# Tuning a nanobody against a GNAT family acetyltransferase

Our target is a GNAT family acetyltransferase from Armatimonadota: MEGMKCARLLIRRWSDSDDVGALTELLHRAYRKHLEANLNFVAATQPPEHTSRRIARGACWIAEREQGIVGTAMLEGPGDDDPNDPPLYRDPSVCVLSQFAVEPRMQGTGIGKALLAKVESEAIRLGAATLALDTSEKATDLIRMYERWGFRFVAFHQWGGNVNYRSVVMSKSLVPPLQE

Our starting binder is this nanobody, numbered sequentially along its chain: QVQLVESGGGLVQAGGSLRLSCAVSGRILPASALGWFRQAPGKEREFVATIIWGTGSTLYADSVKGRFTISRDTAKNMVFLQMNSLKIEDTALYYCAVDRFPREGTYSEPSAYNYWGQGTQVTVSS

Folding the sequences together gives this model.
């Protein structure tokens, strides 16, 4: 009957009626394997209040099926002149992809690629010249995935606080609209 | 974080003019929306005008079209509202606001704006 066809995937901007608890649990599930590998990604353990602050500071997209949220990606603007940020993040033409997650049982089905395509198109619409991200140097599967999607290594970075891994900063050049 | 400081309010006779300024600190994306809103005592905050930071595209409330002009100076990180032919009903506390990641179609909605100044009072007398 259904065969290999899936219900329509909807990618949309987060709204105030959405369940931040459900989103936070998705992040926990998607990042659990990294926590088990002794990498303390904030997304693996963050409380819903942290998720709310991220959503409020930037833009959050979700991927949705009939039963609920199956993926997410957040776009944040350039940071303040905080010396603890990577230098790239302080460039006003840079947007940062963060909090990227796909429901583990649904990974490998194109949801992540669709979310990243949406975030890239939104960064272009917002006038960014560069889309950047950071991840653990030890998360080699993530790094390979981002490389396949056109991101390139920029620099290592050590976040402050209790972060127990060194990060890699990666970026992708966006093609700006032609100007007169 | 984005911080906004309005200035230029005051007392003016009907038919007169004022120019409001908004100094913006923090980084603003080209697509960000910067707006002026106003609130008279006992009333809800209402839309006046919005400008898109990078393009300079504008949107005005019907009640101010032809009388008010919003503009910005990207080099000085400032937004302005030139108010001409002022009327008594223009009396209000005027706020500058920013929506850094605007959704399409929400430029006139106060709830879409995340950052607000403290406001500057405009009083129009007869």
């Amino acid at each position: 009957m259904e065969g290999m066809k899936c219900a329509r995937l909807l990618i949309r901007r987060w709204s105030d009626s959405d369940d931040v608890g459900a989103l936070t649990e998705l992040l926990h599930r998607a990042y659990r394997k990294h926590l088990e590998a002794n990498l303390n990604f904030v997304a693996a353990t963050q409380p819903p209040e942290h998720t709310s602050r991220r959503i409020a500071r930037g833009a959050c997209w979700i991927a949705e099926r009939e039963q609920g949220i199956v993926g997410t990606a957040m776009l944040e603007g350039p940071g303040d002149d905080d010396p603890n940020d990577p230098p790239l993040y302080r460039d006003p033409s840079v947007c940062v992809l963060s909090q990227f997650a796909v429901e583990p049982r649904m990974q490998g089905t194109g949801i992540g690629k669709a979310l990243l395509a949406k975030v890239e198109s939104e960064a272009i619409r917002l006038g960014a010249a560069t889309l950047a991200l950071d991840t653990s140097e030890k998360a080699t599967d993530l790094i390979r995935m981002y490389e396949r999607w056109g991101f390139r290594f920029v620099a290592f970075h050590q976040w402050g606080g209790n972060v127990n891994y060194r990060s890699v900063v990666m970026s992708k050049s966006l093609v700006p609209p032609l100007q007169e | 974080q984005v911080q906004l400081v309005e200035s230029g309010g005051g007392l003016v006779q009907a038919g007169g003019s004022l120019r409001l300024s908004c100094a913006v600190s923090g980084r603003i994306l080209p697509a960000s929306a910067l707006g002026w809103f106003r609130q008279a005592p006992g009333k809800e905050r209402e839309f006046v005008a919005t400008i898109i930071w990078g393009t300079g595209s504008t949107l005005y409330a019907d009640s101010v079209k032809g009388r008010f002009t919003i503009s910005r100076d990207t080099a000085k990180n400032m937004v302005f509202l030139q108010m001409n032919s002022l009327k008594i009903e223009d009396t209000a506390l005027y706020y500058c606001a920013v929506d850094r990641f605007p959704r399409e179609g929400t430029y006139s909605e106060p709830s879409a704006y995340n950052y607000w100044g403290q406001g500057t009072q405009v009083t129009v007398s007869s």

Every structure we discuss, and every effect of a sequence change, comes from computational prediction rather than measurement.

## 1. F101N

The binder bearing F101N is predicted to engage the target far less tightly than the template, our best design so far. In CDR3, F101 lies against the target's G58, A59, E76, G77 and L126, while its backbone hydrogen-bonds to R13. The mutant has no reliable pose, probably because a small, polar asparagine cannot cover that surface. We keep phenylalanine.

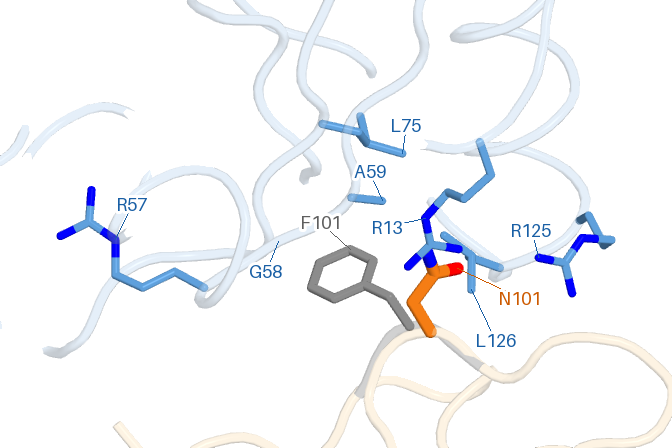
F101N is laid onto the template's pose near target R13, A59 and L126, with the old side chain gray, the new one orange and target residues blue. Only one of the repeated predictions is pictured each time, with dashes for its possible hydrogen bonds; only those that persist from model to model count as bonds in the text.

## 2. A31G

Consider A31G, in CDR1. Relative to the template, predicted affinity is raised. Glycine gives up alanine's packing against target L126 but keeps the hydrogen bond between their backbones, and binder P102 now reaches L126. Removing the methyl group may let the loops settle closer. This mutant becomes the template.

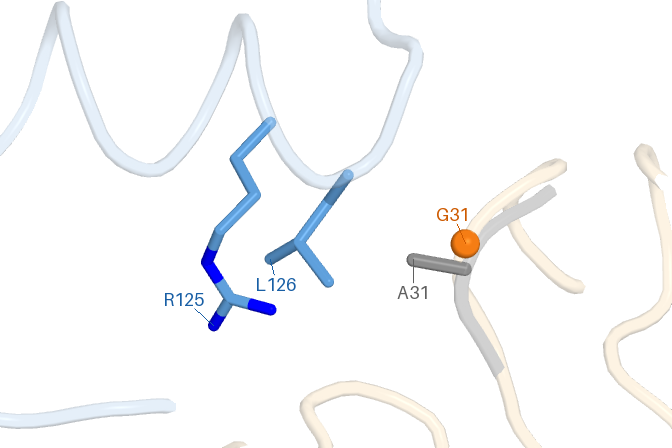
A31G is shown beside target R125 and L126.

## 3. R100L

Within the binder's CDR3, R100L decreases predicted affinity. Arginine donates a hydrogen bond to the backbone of target P78. Leucine's side chain cannot, which may explain the decline, and it only grazes the target's R57 and L126. Arginine stays.

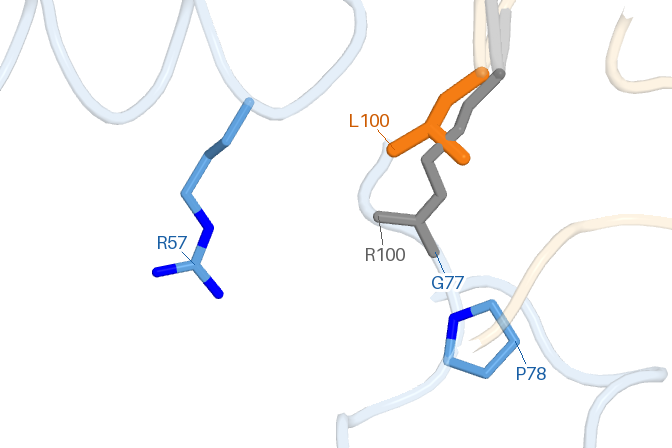
R100L is shown with target R57, G77 and P78.

## 4. R103E

After R103E, the binder is predicted to bind tighter. This CDR3 arginine hydrogen-bonds to the backbone of target W14, but also brings its positive charge close to target R13. Glutamate loses the bond and still rests against R13. No salt bridge appears, so relief of repulsion is the plausible explanation. We carry R103E forward.

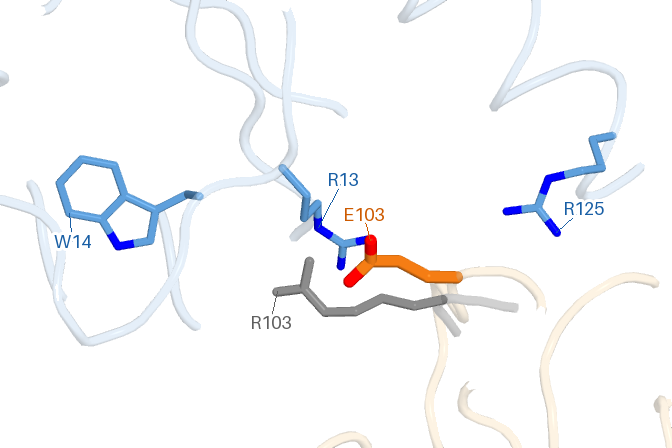
R103E is shown among target R13, W14 and R125.

## 5. L29K

The mutant bearing L29K is predicted to hold the target much less tightly than the template does. In CDR1, L29 nestles among target P78, C95, L126 and A128. Lysine keeps the first two contacts and hydrogen-bonds to the backbone of target G77, and binder E103 gains a salt bridge with R13. Those gains apparently cannot pay for putting a charge in a nonpolar patch. We keep leucine.

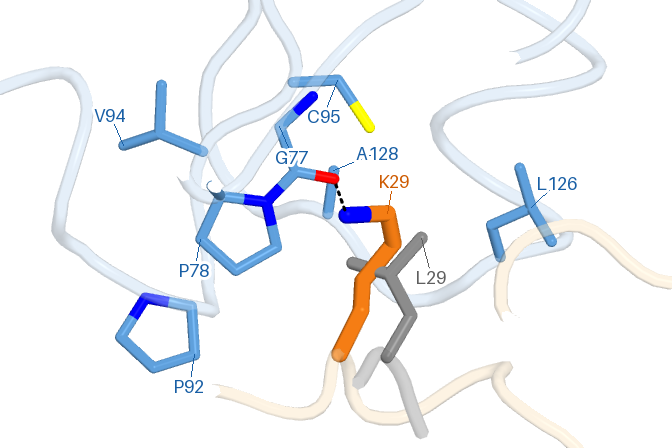
L29K is shown with target G77, P78, C95, L126 and A128.

## 6. P30L + P102I

Now consider P30L + P102I. Modelled affinity is sharply lowered. Binder residue 30 moves from target G127 to P78, P92, S93 and A128. I102 keeps its backbone bond to target R125 but loses proline's contact with L126, and binder L29 lets go of C95 and L126. The rigid prolines may hold both loops in shape, though this pair cannot apportion blame. Both prolines stay.

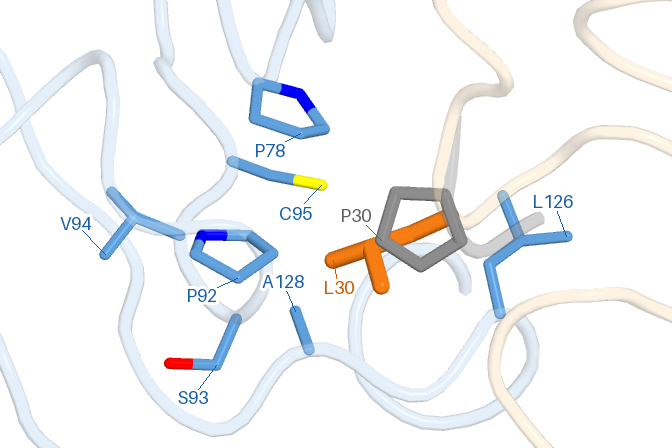
P30L is shown near target P78, P92, S93 and A128, with the old binder laid onto the new pose.

## 7. G31F

The G31F replacement greatly decreases predicted affinity. The ring touches target C95 and L126, but the backbone bond to L126 disappears. Binder L29 also loses C95, and binder R27 loses its holds on R90 and P92. The added bulk seems to displace CDR1, so we retain glycine.

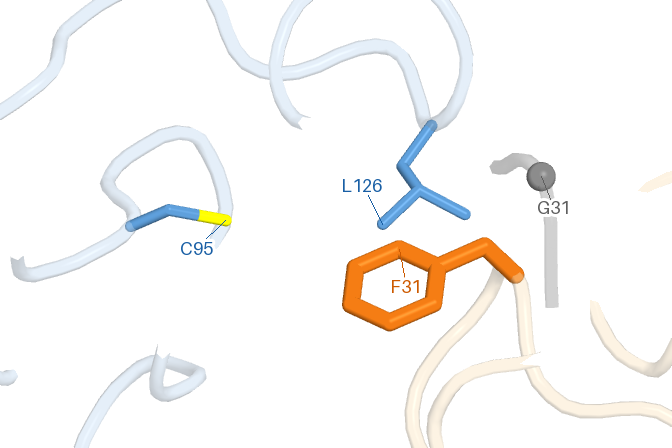
G31F is shown against target C95 and L126.

## 8. G31L

After G31L, the binder is expected to bind far more loosely. Leucine preserves the backbone bond to target L126 and leans on R125 and L126, while binder E104 loses contact with R125. So keeping that bond is not enough. Alanine, phenylalanine and leucine all trail glycine, suggesting there is little room here. Glycine stays.

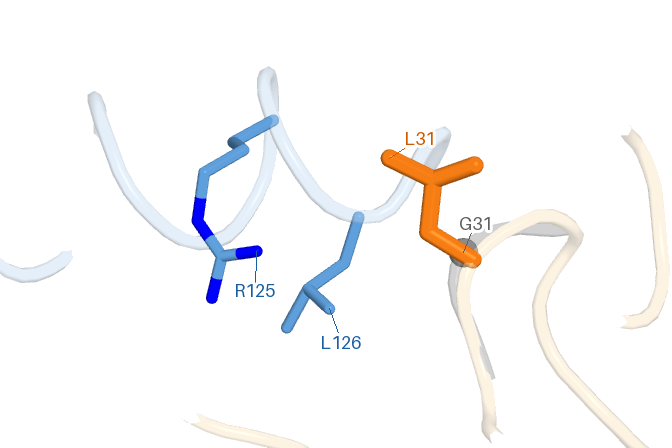
G31L is shown beside target R125 and L126.

## 9. P102D

The binder bearing P102D is expected to engage the target far more weakly than the template. P102 sits against target L126, with its backbone hydrogen-bonded to R125. With aspartate, no dependable pose emerges. A freer backbone and a charge beside leucine could both hurt, and we discard the mutant.

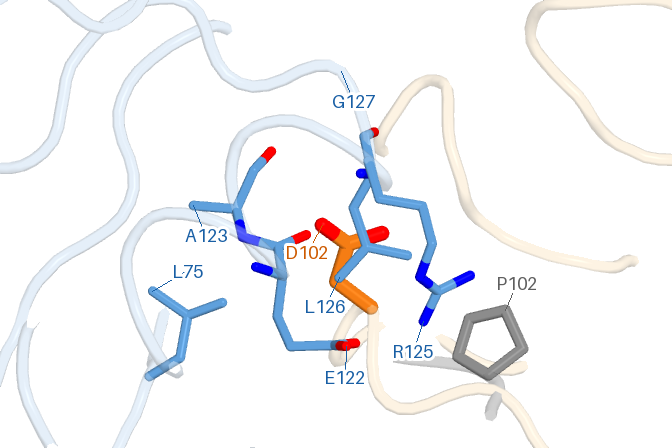
P102D is laid onto the template's pose near target E122, R125 and L126.

## 10. P102K

Consider the opposite charge, P102K. Predicted affinity is steeply lowered, and again the binder's placement is uncertain. Since either charge is costly, the likelier issue is losing proline's compact, nonpolar ring against target L126. The template is unchanged.

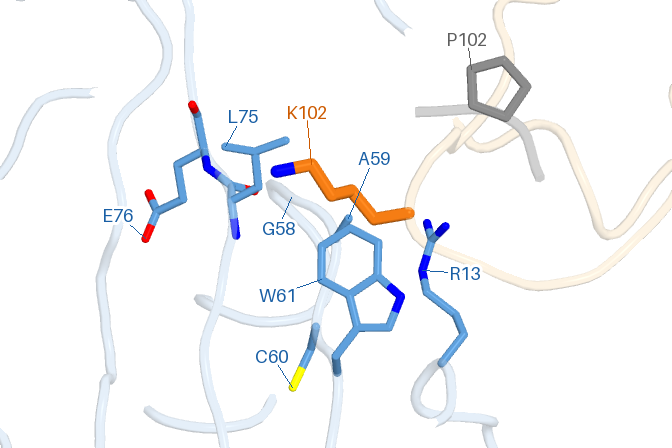
P102K is laid onto the template's pose near target R13, A59, W61 and L75.

## 11. R100Y

Within the binder, R100Y decreases computed affinity. In this template, R100 hydrogen-bonds to the backbones of target G77 and P78. Tyrosine lies against both residues but bonds to neither. As with leucine, nonpolar contact seems a poor substitute for those bonds, so we keep arginine.

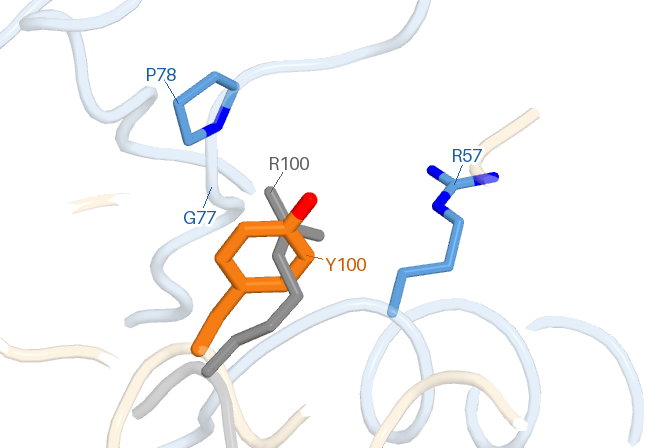
R100Y is shown with target R57, G77 and P78.

## 12. E103W

After E103W, the binder is predicted to bind more loosely. Tryptophan keeps glutamate's contact with target R13 and adds W61 and E122, while binder E104 slips off R125. The extra surface may not make up for losing a negative charge near these arginines. Glutamate stays.

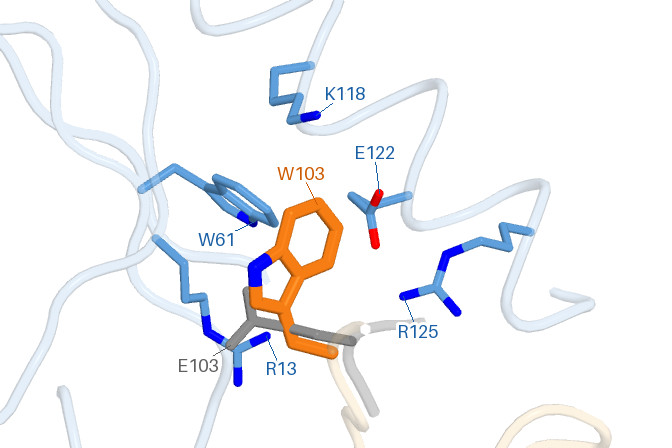
E103W is shown among target R13, W61, E122 and R125.

## 13. G31A + E103G

The mutant bearing G31A + E103G is predicted to bind much less tightly than the template. Binder A31 touches target L126 again, G103 merely brushes R13 and R125, and E104 loses R125. Alanine has already trailed glycine at 31, and stripping away the glutamate may add to the cost. We adopt neither.

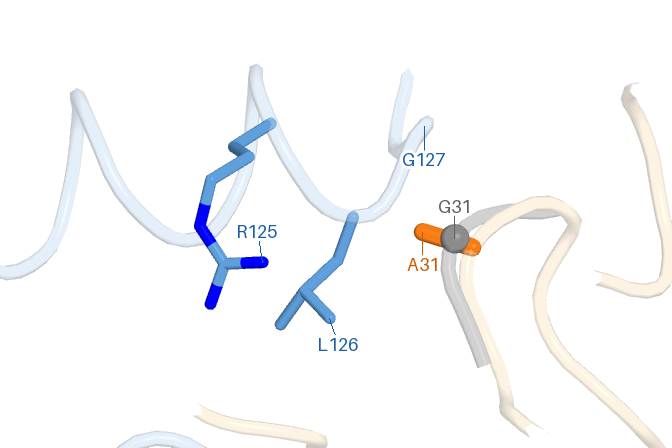
G31A is shown with target R125, L126 and G127.

## 14. I28V + F101Y

Consider I28V + F101Y. Relative to the template, predicted affinity is raised. Binder I28 has no consistent target contact, and valine only skims P78. Y101 keeps most of phenylalanine's contacts, loses E76 and gains a hydrogen bond to the backbone of target G77. Meanwhile, binder R100 loses its own bond to G77, and R27 its salt bridge with target D81. Tyrosine's new bond is an appealing explanation, but neither replacement is tested alone. Both enter the template.

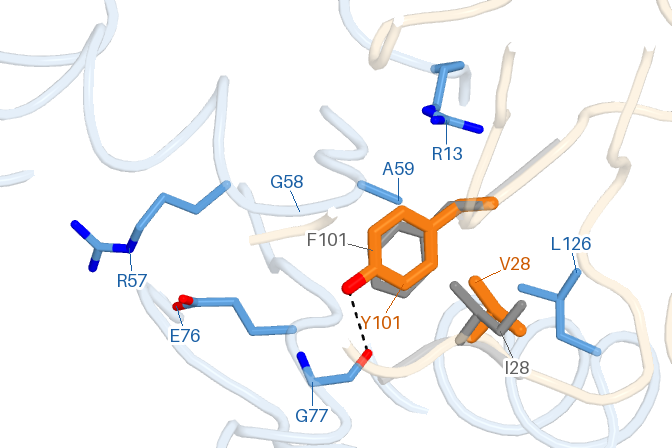
F101Y and I28V are shown with target R13, G58, A59, G77 and L126.

## 15. P30F

The P30F replacement strongly decreases predicted affinity. Phenylalanine touches target G127, just as proline does, but look at its neighbours: binder R27 loses P78 and P92, and L29 loses C95. We can infer that proline helps position CDR1, and we keep it.

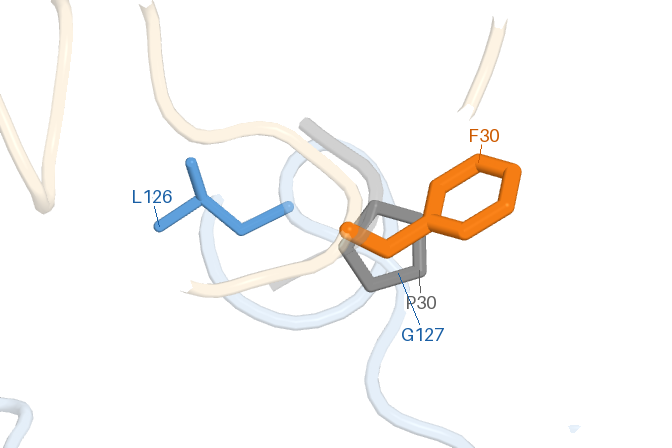
P30F is shown beside target L126 and G127.

## 16. P30L + P102L

After P30L + P102L, the binder is expected to bind far more loosely. The prolines rest on target G127 and L126, respectively, and with two leucines no trustworthy pose remains. This fits a need for rigid loops, without separating the two positions. We keep the template.

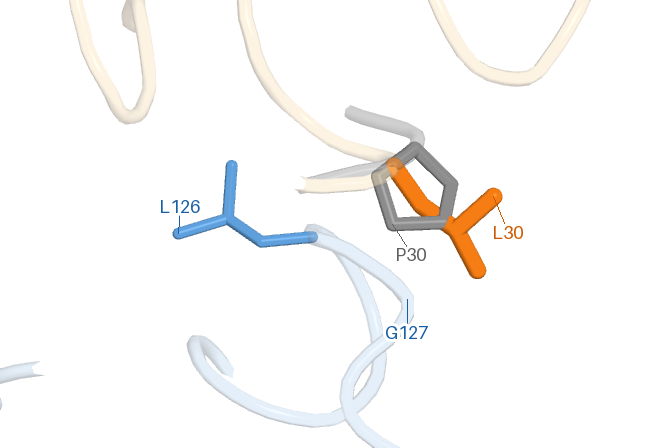
P30L is laid onto the template's pose near target L126 and G127.

## 17. R100G

The binder bearing R100G is predicted to engage the target far less tightly than the template. Arginine's bond to the backbone of target P78 is gone, and glycine makes no lasting contact. The pose shifts, and binder L29 loses target A128. Arginine probably helps anchor the binder, so it stays.

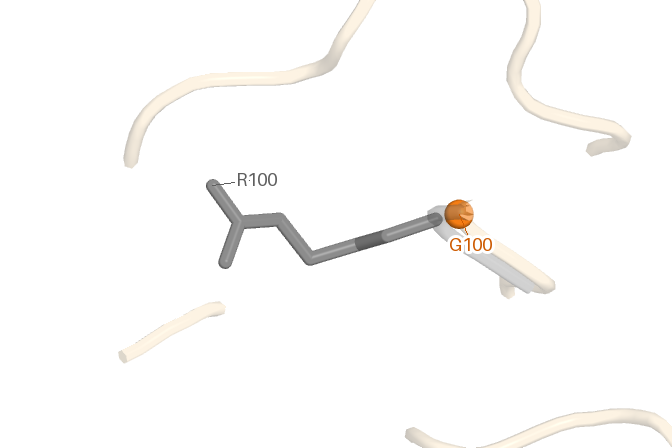
R100G is shown with the old binder laid onto the new pose and no target residue close enough to draw.

## What this target wants

Our best design carries I28V + A31G + F101Y + R103E, with a confidently modelled interface and far better predicted binding than the start: QVQLVESGGGLVQAGGSLRLSCAVSGRVLPGSALGWFRQAPGKEREFVATIIWGTGSTLYADSVKGRFTISRDTAKNMVFLQMNSLKIEDTALYYCAVDRYPEEGTYSEPSAYNYWGQGTQVTVSS

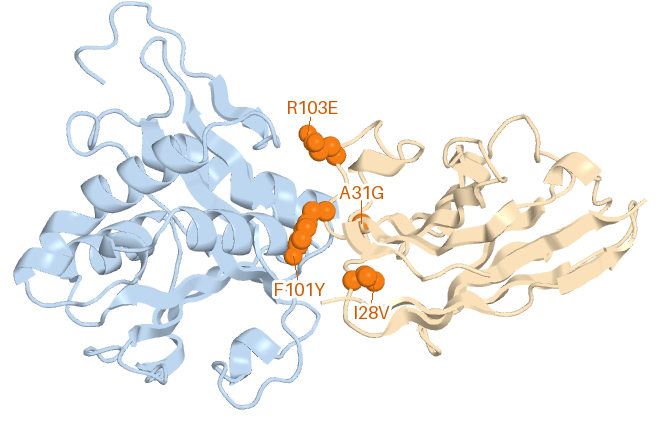
The whole final complex shows the target in pale blue, the binder in pale orange and the changed side chains as orange spheres.

The predictions favor a binder whose CDR1 and CDR3 meet around target L126. In CDR1, they favor a nonpolar leucine at 29, against target P78, C95, L126 and A128, then proline at 30, and glycine at 31 for a backbone bond to L126. Binder R27 contacts the target's P78, G79, R90 and P92, though we never vary it.

In CDR3, they favor arginine at 100, bonding to the backbone of target P78, and an aromatic ring at 101 over target G58, A59, L75 and L126. Tyrosine is preferred there, at least alongside binder V28. Proline suits 102, against target R125 and L126, and glutamate suits 103, beside target R13.

They disfavor lysine at 29, bulk at 31, a small polar side chain at 101, a positive charge at 103, and the loss of R100 or either proline. Above all, added contacts tend not to pay when they cost the loops their existing fit.